Scientist: Our target is a reverse transcriptase RNase H-like domain-containing protein, with this sequence: MSSPVLIAPDFEKQFKLAVDASDNGIGAVLLQADEHGVDHPVCYYSKKFDKHQKNYSTIEKETLALILGLQHFDVYLGTTSFPITVYTDHNPLTFLSKMKNKNQRLMRWSLFLQSYNVDIKHIKGEDNVVPDSLSRI

The starting design is a 63-residue minibinder: MPISEEELERLLEEAKKKSKKERLFVARKWEHKLYFYAIETDADEEQTKVAQRMVKRLKEELK

This is the structural model for those sequences.
């Protein structure tokens, strides 16, 4: 089975989001499954970290990848009635729930994420190829 | 904040004239804007509480 490069979004179906971070940036891909359950890209996103963000811990960089991905794709994700499946190799929600009262940055991130209904699915970093590649541009 | 208190008052007055679906959309749109602005600007505790109060008003008055 061959996949198209990009598909048009269907707002009546669930969206999925795959995210990853490198030392220098984040990558994200918005996905939807076809009628056979195979995921296809709707849109790609990448962004370089600024000098402060480059010094964040690995888990903070991964969490920021989710935040920036959600922000960029909010035109698709902000009104959906479906949970958003998020593929990542770390669980940013567990991190934030434990750490949000430790500093204001993590509190702000937690507040932003409250408006989304996300369902985190763990994926091995080696299998998260597209967002990983985008994070390194 | 990306909206002043005075601008928020006018926004709320105008939005209350809309359908429930449109009111909820306005509230969600501004919740998103307010919280991302706080992220973007590294808002301190006081400014973050301002954003939270504005979001609370939006949710209460437009539900």
């Amino acid at each position: 089975m061959s996949s198209p490069v990009l598909i048009a979004p269907d707002f009546e179906k669930q969206f999925k989001l795959a995210v990853d971070a490198s030392d220098n940036g984040i990558g994200a891909v918005l996905l939807q499954a076809d009628e056979h359950g195979v995921d296809h890209p709707v849109c790609y996103y990448s962004k370089k970290f600024d000098k402060h963000q480059k010094n964040y811990s690995t888990i903070e960089k991964e969490t920021l990848a989710l935040i920036l991905g959600l922000q960029h794709f909010d035109v698709y994700l902000g009104t959906t009635s479906f949970p958003i499946t998020v593929y990542t190799d770390h669980n940013p929600l567990t991190f934030l729930s434990k750490m949000k009262n430790k500093n204001q940055r993590l509190m702000r991130w937690s507040l932003f994420l409250q408006s989304y209904n996300v369902d985190i699915k763990h994926i091995k970093g080696e299998d998260n190829v597209v967002p990983d590649s985008l994070s390194r541009i | 904040m990306p909206i002043s208190e005075e601008e928020l008052e006018r926004l709320l007055e105008e939005a209350k004239k809309k359908s429930k679906k449109e009111r909820l959309f306005v509230a969600r749109k501004w919740e998103h804007k307010l919280y991302f602005y706080a992220i973007e600007t590294d808002a301190d505790e006081e400014q973050t509480k301002v954003a939270q109060r504005m979001v609370k008003r939006l949710k209460e008055e437009l539900k």

Where does it sit on the target?

Colleague: On a mostly helical site, with target residues Q71, D74 and T79 along one stretch and Q104 through Y116 forming another. The structures here are computed, and so is every effect on binding; nothing is measured. Each variant is built on the best design so far, the incumbent, and compared with it. Swaps always name binder residues.

Scientist: E45, in the binder's third helix, rests against target Q104. Does E45N leave predicted binding better or worse?

Colleague: Worse, so E45 stays. N45 keeps that contact and adds a hydrogen bond from its backbone to Q104. Farther off, binder R28 and K29 gain polar contacts, while binder H32 loses its hold on target Q71 and F112. These mixed changes offer no clear explanation.

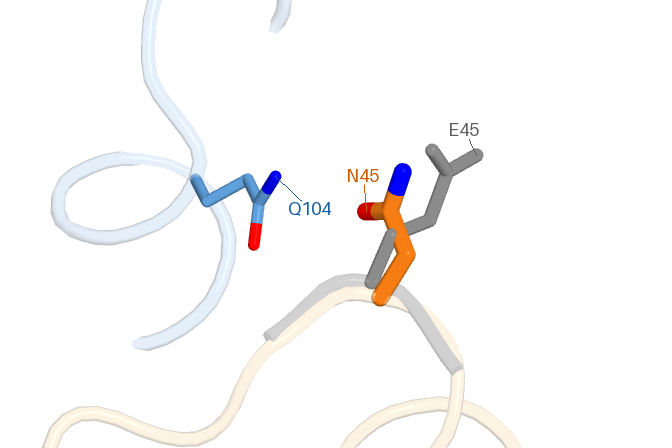
E45N beside target Q104, with the old side chain gray, the new one orange and the target blue. In every panel, a dashed line is a polar contact in that particular model; the discussion ignores those that don't recur across predictions.

Scientist: Binder loop residue D42 forms a salt bridge with target R108. Is D42E tolerated without loss of predicted affinity?

Colleague: Yes, and predicted affinity even improves, making this the incumbent. The longer glutamate keeps the negative charge but only grazes R108, so the contacts don't account for the gain.

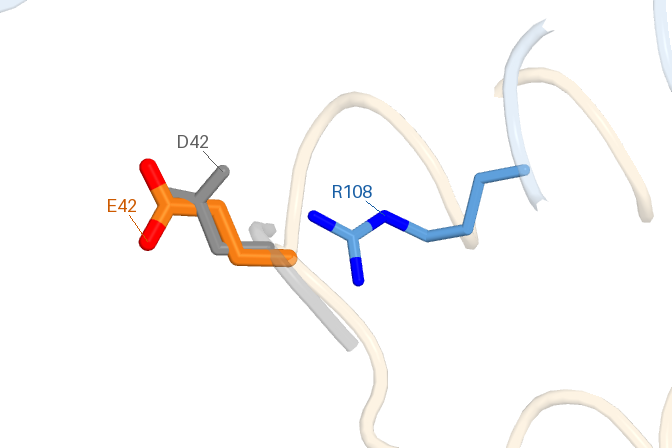
D42E beside target R108.

Scientist: R28, in the binder's second helix, makes a salt bridge with target D74 and lies against G78. Would R28G improve our hit?

Colleague: No, it's a large predicted setback, with no reliable bound arrangement. Glycine removes the positive charge and tends to loosen helices; either could contribute.

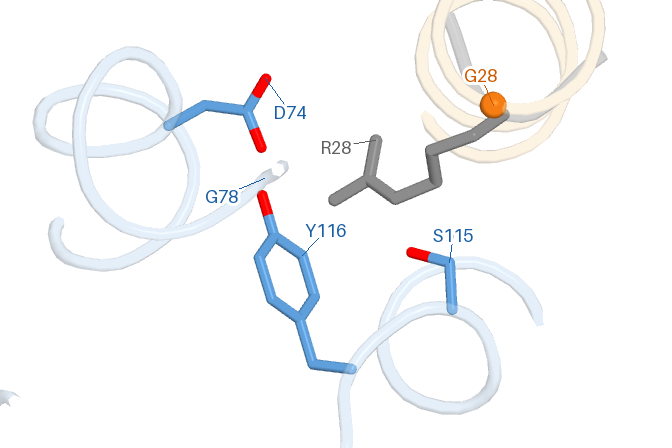
R28G overlaid on the earlier design's pose, with target D74, G78, S115 and Y116.

Scientist: On the same helix, E31 leans on target S115. Tell me whether E31N binds better or worse in the predictions.

Colleague: Far worse, and the binder can't be placed with confidence. Asparagine is shorter, uncharged and less suited to a helix, so the cost may go beyond the S115 contact.

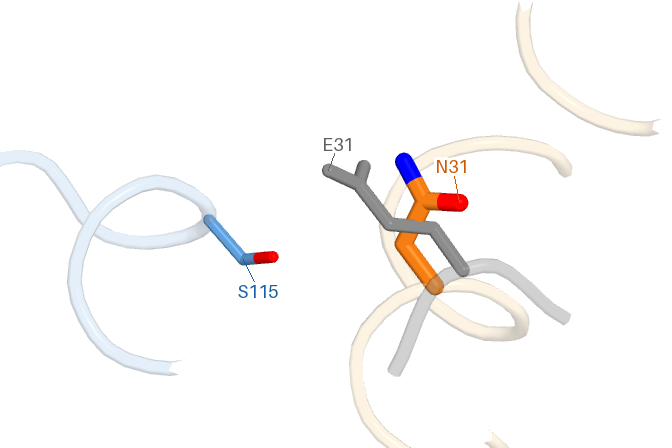
E31N beside target S115.

Scientist: Its neighbour H32 hydrogen-bonds to target Q71 and Y116 and nestles against D74, F112 and Y116. Is H32Y tolerated?

Colleague: No, predicted affinity falls sharply, and no convincing complex emerges. Tyrosine may be too large for this space, and probably can't reproduce histidine's hydrogen bonds.

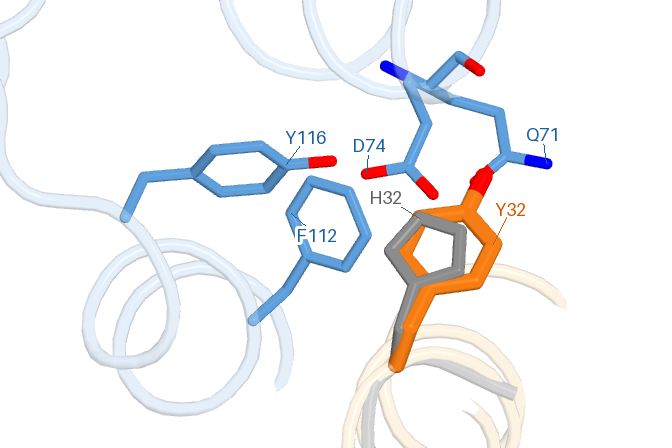
H32Y overlaid on the earlier design's pose, with target Q71, D74, F112 and Y116.

Scientist: One helical turn along, binder F36 touches target Q71 and F112. Would F36D improve on the incumbent?

Colleague: No, the prediction is a major setback, without a dependable binding mode. Aspartate likely fails because it removes a broad nonpolar surface and puts a charge beside the target's F112 ring.

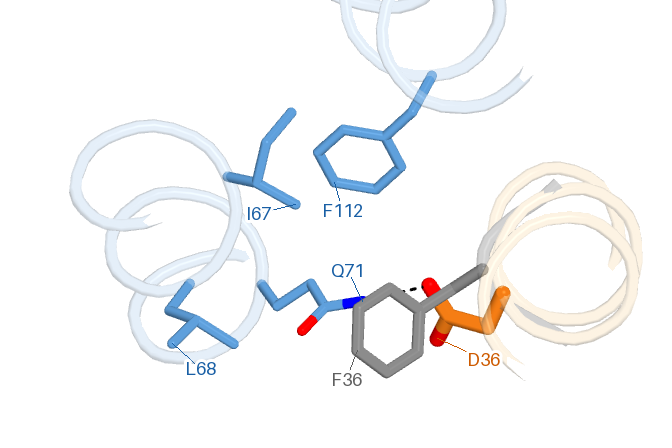
F36D with target I67, L68, Q71 and F112.

Scientist: D44, in the binder's loop, only brushes target Q104. Is binding better or worse with D44S?

Colleague: Neither; computed binding looks about equal, and D44 stays. Serine also just skims Q104, which suggests that this side chain contributes little to the interface.

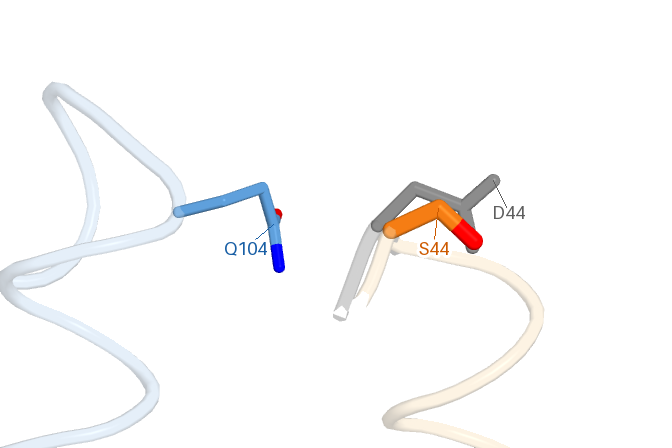
D44S beside target Q104.

Scientist: Back in the second helix, binder Y35 lies against target L111 and F112. Does Y35F preserve affinity?

Colleague: No, much of the predicted affinity is lost, and the binder's placement becomes uncertain. Only a hydroxyl is removed, and Y35 shows no hydrogen bond to the target, so its contacts leave this loss unexplained.

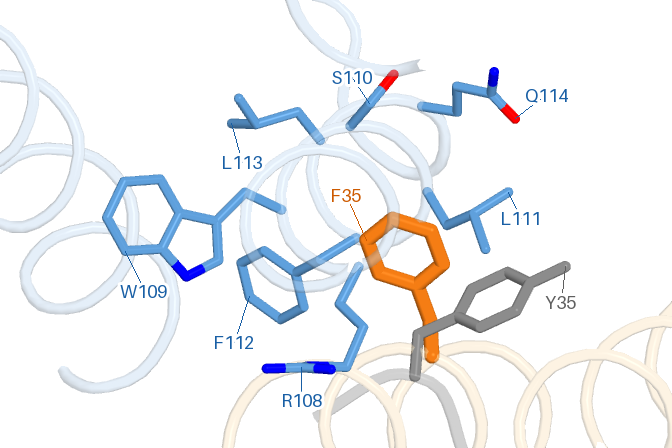
Y35F overlaid on the earlier design's pose, with target R108 through Q114, including L111 and F112.

Scientist: Return to binder R28, paired with target D74 and touching G78. Would R28E give us a better hit?

Colleague: No, it's a severe predicted setback, with no trustworthy complex to inspect. Glutamate would probably repel D74. Since it suits helices well and fails as glycine does, the likely common cause is losing arginine's charge and reach.

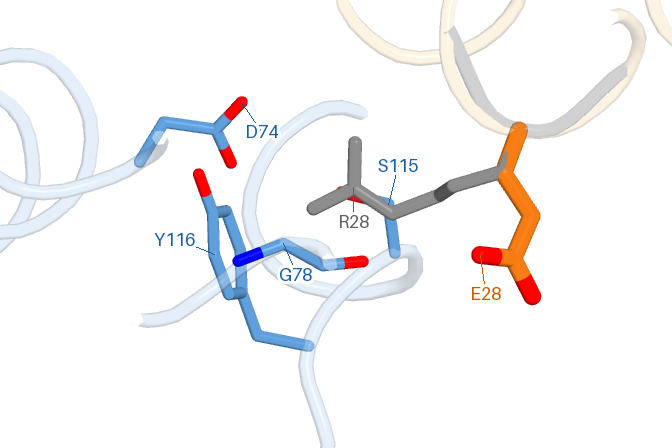
R28E overlaid on the earlier design's pose, with target D74, G78, S115 and Y116.

Scientist: A38, in the binder's second helix, hydrogen-bonds through its backbone to target R108. Tell me whether A38L leaves the binder holding the target better or worse than the incumbent.

Colleague: Far better, by prediction, and it joins D42E in the incumbent. L38 keeps the backbone bond and also presses against R108, plausibly covering the nonpolar stem of that arginine. Elsewhere, binder R28 and H32 gain hydrogen bonds to the target backbone at T80 and S115 respectively, while H32 gives up contacts with Q71, D74 and F112, so the benefit may not be purely local.

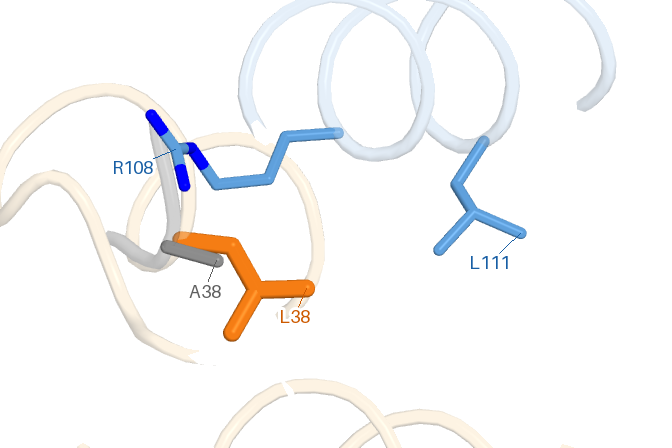
A38L with target R108 and L111.

Scientist: Next door, binder I39 sits against target R108, W109 and F112. Is I39V tolerated without loss of affinity?

Colleague: No, modelled affinity drops. Valine still meets R108 and W109 but no longer reaches F112, so isoleucine's extra carbon seems to fill useful space.

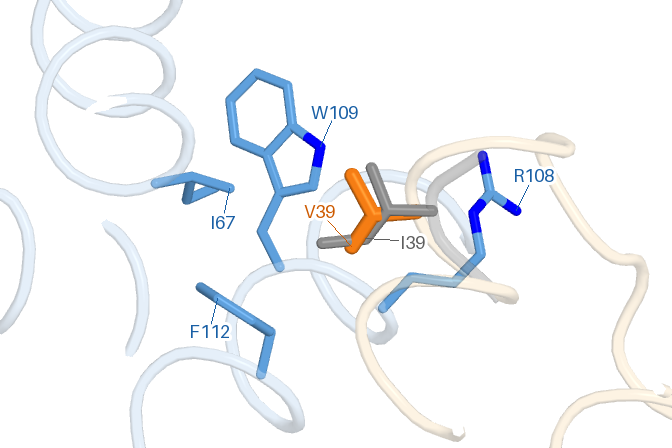
I39V with target I67, R108, W109 and F112.

Scientist: Binder F36 now contacts target L68, Q71 and F112. Would moving to the F36W variant improve our hit?

Colleague: Yes, it's a predicted improvement, and it becomes the incumbent. W36 touches Q71 and F112, though not L68. Binder H32 trades target S115 for Q71 and D74, and binder R28 gains a hydrogen bond to the S115 backbone. Taken with the aspartate result, this suggests a preference for a broad aromatic face, although those other shifts may help.

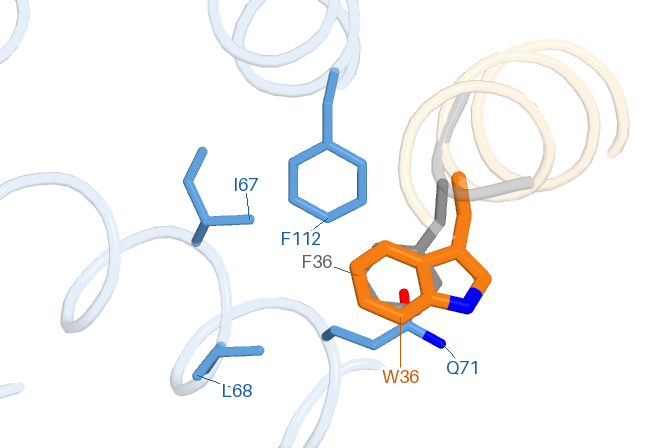
F36W with target I67, L68, Q71 and F112.

Scientist: So binder H32 again hydrogen-bonds to target Q71 and Y116, while touching D74 and F112. Is H32T better or worse?

Colleague: Neither; expected binding is about equal, so H32 stays. Threonine rests against target F112 and Y116 and hydrogen-bonds to S115. A small polar residue can apparently find substitute contacts where the bulky tyrosine cannot.

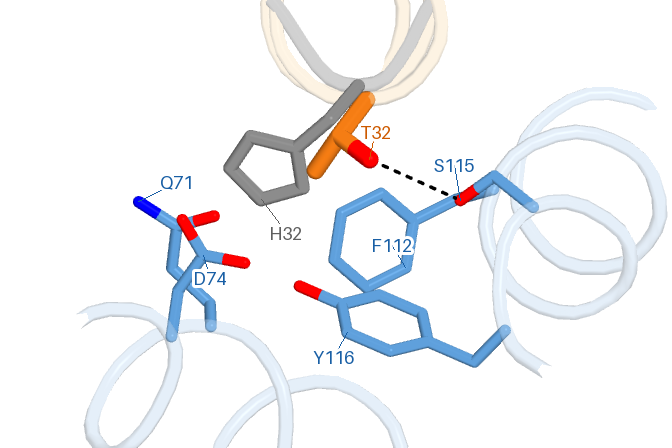
H32T with target Q71, D74, F112, S115 and Y116.

Scientist: Binder L38 holds target R108 through both packing and a backbone hydrogen bond. Can it take L38D without losing affinity?

Colleague: No, the predicted loss is large, and no credible docking remains. Aspartate might look like a natural partner for arginine, but the results with alanine and leucine suggest that this position calls for a nonpolar, helix-friendly residue.

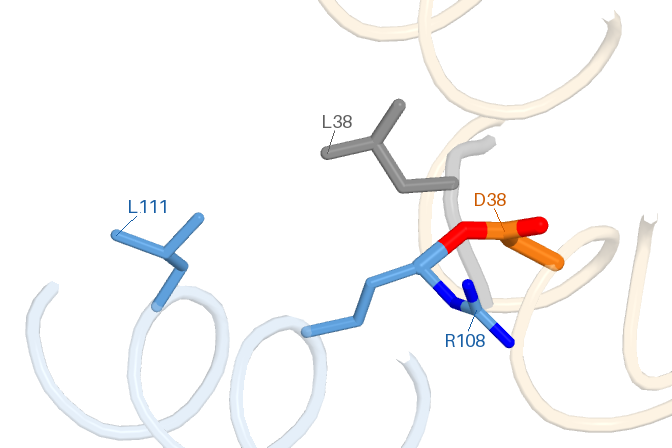
L38D with target R108 and L111.

Scientist: In the third helix, binder E45 still rests on target Q104. Would E45L be an upgrade?

Colleague: No, it's a lateral change in the predictions, and E45 is kept. Leucine hardly reaches Q104, so neither the charge nor close contact seems essential. Asparagine's earlier loss could reflect its weaker preference for helices.

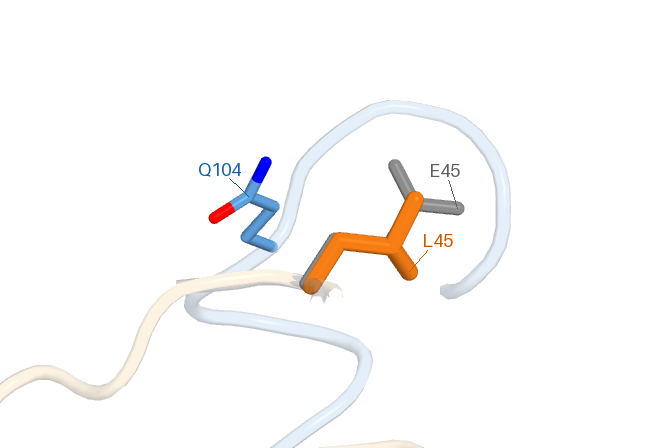
E45L beside target Q104.

Scientist: T48, on that same binder helix, is only just in reach of target Q104, M107, R108 and L111. Tell me whether T48M leaves binding better or worse.

Colleague: Neither; it is computed to be about equal, so T48 stays. Methionine settles against all of those residues, but binder E45 loses its contact with Q104. The gain and the loss may cancel.

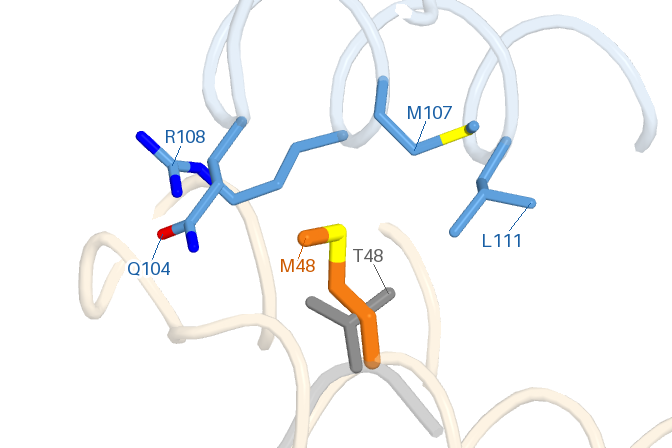
T48M with target Q104, M107, R108 and L111.

Scientist: Which design comes out best overall?

Colleague: The one carrying A38L+F36W+D42E. It is predicted to bind far better than the starting design, and its interface is modelled with confidence. Its sequence is: MPISEEELERLLEEAKKKSKKERLFVARKWEHKLYWYLIETEADEEQTKVAQRMVKRLKEELK

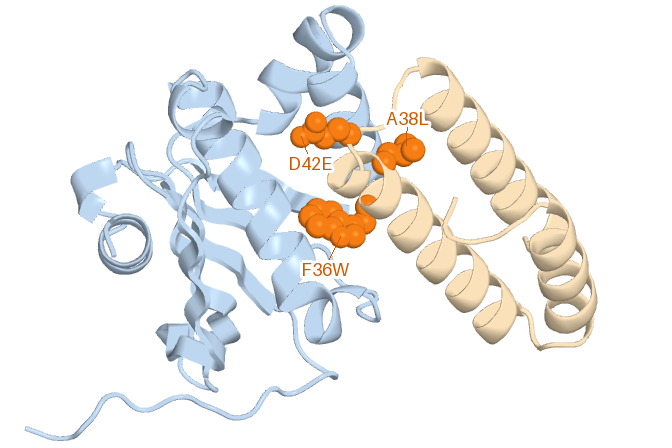
The whole final complex, with the target pale blue, the binder pale orange and the side chains changed by A38L+F36W+D42E as orange spheres.

Scientist: What does this target want from a binder, then?

Colleague: The predictions favor an interface carried by the binder's second helix, with a nonpolar core around target F112 and the stem of R108. On the binder, that means tyrosine at 35, a large aromatic at 36, preferably tryptophan, leucine at 38, and isoleucine at 39 to reach F112.

Beside that core, they favor arginine at binder position 28 to pair with target D74, glutamate at 31, and a modestly sized hydrogen-bonding residue at 32, either histidine or threonine. Glutamate is preferred to aspartate at 42, for no evident reason. Positions 44, 45 and 48 each accept a substitution without predicted gain, even where it adds contacts.

The predictions argue against removing or reversing the charge at 28, putting aspartate at 36 or 38, crowding 32 with tyrosine, and using asparagine at 31 or 45. Even conservative trims need care: both the hydroxyl of Y35 and the extra carbon of I39 are predicted to be worth keeping.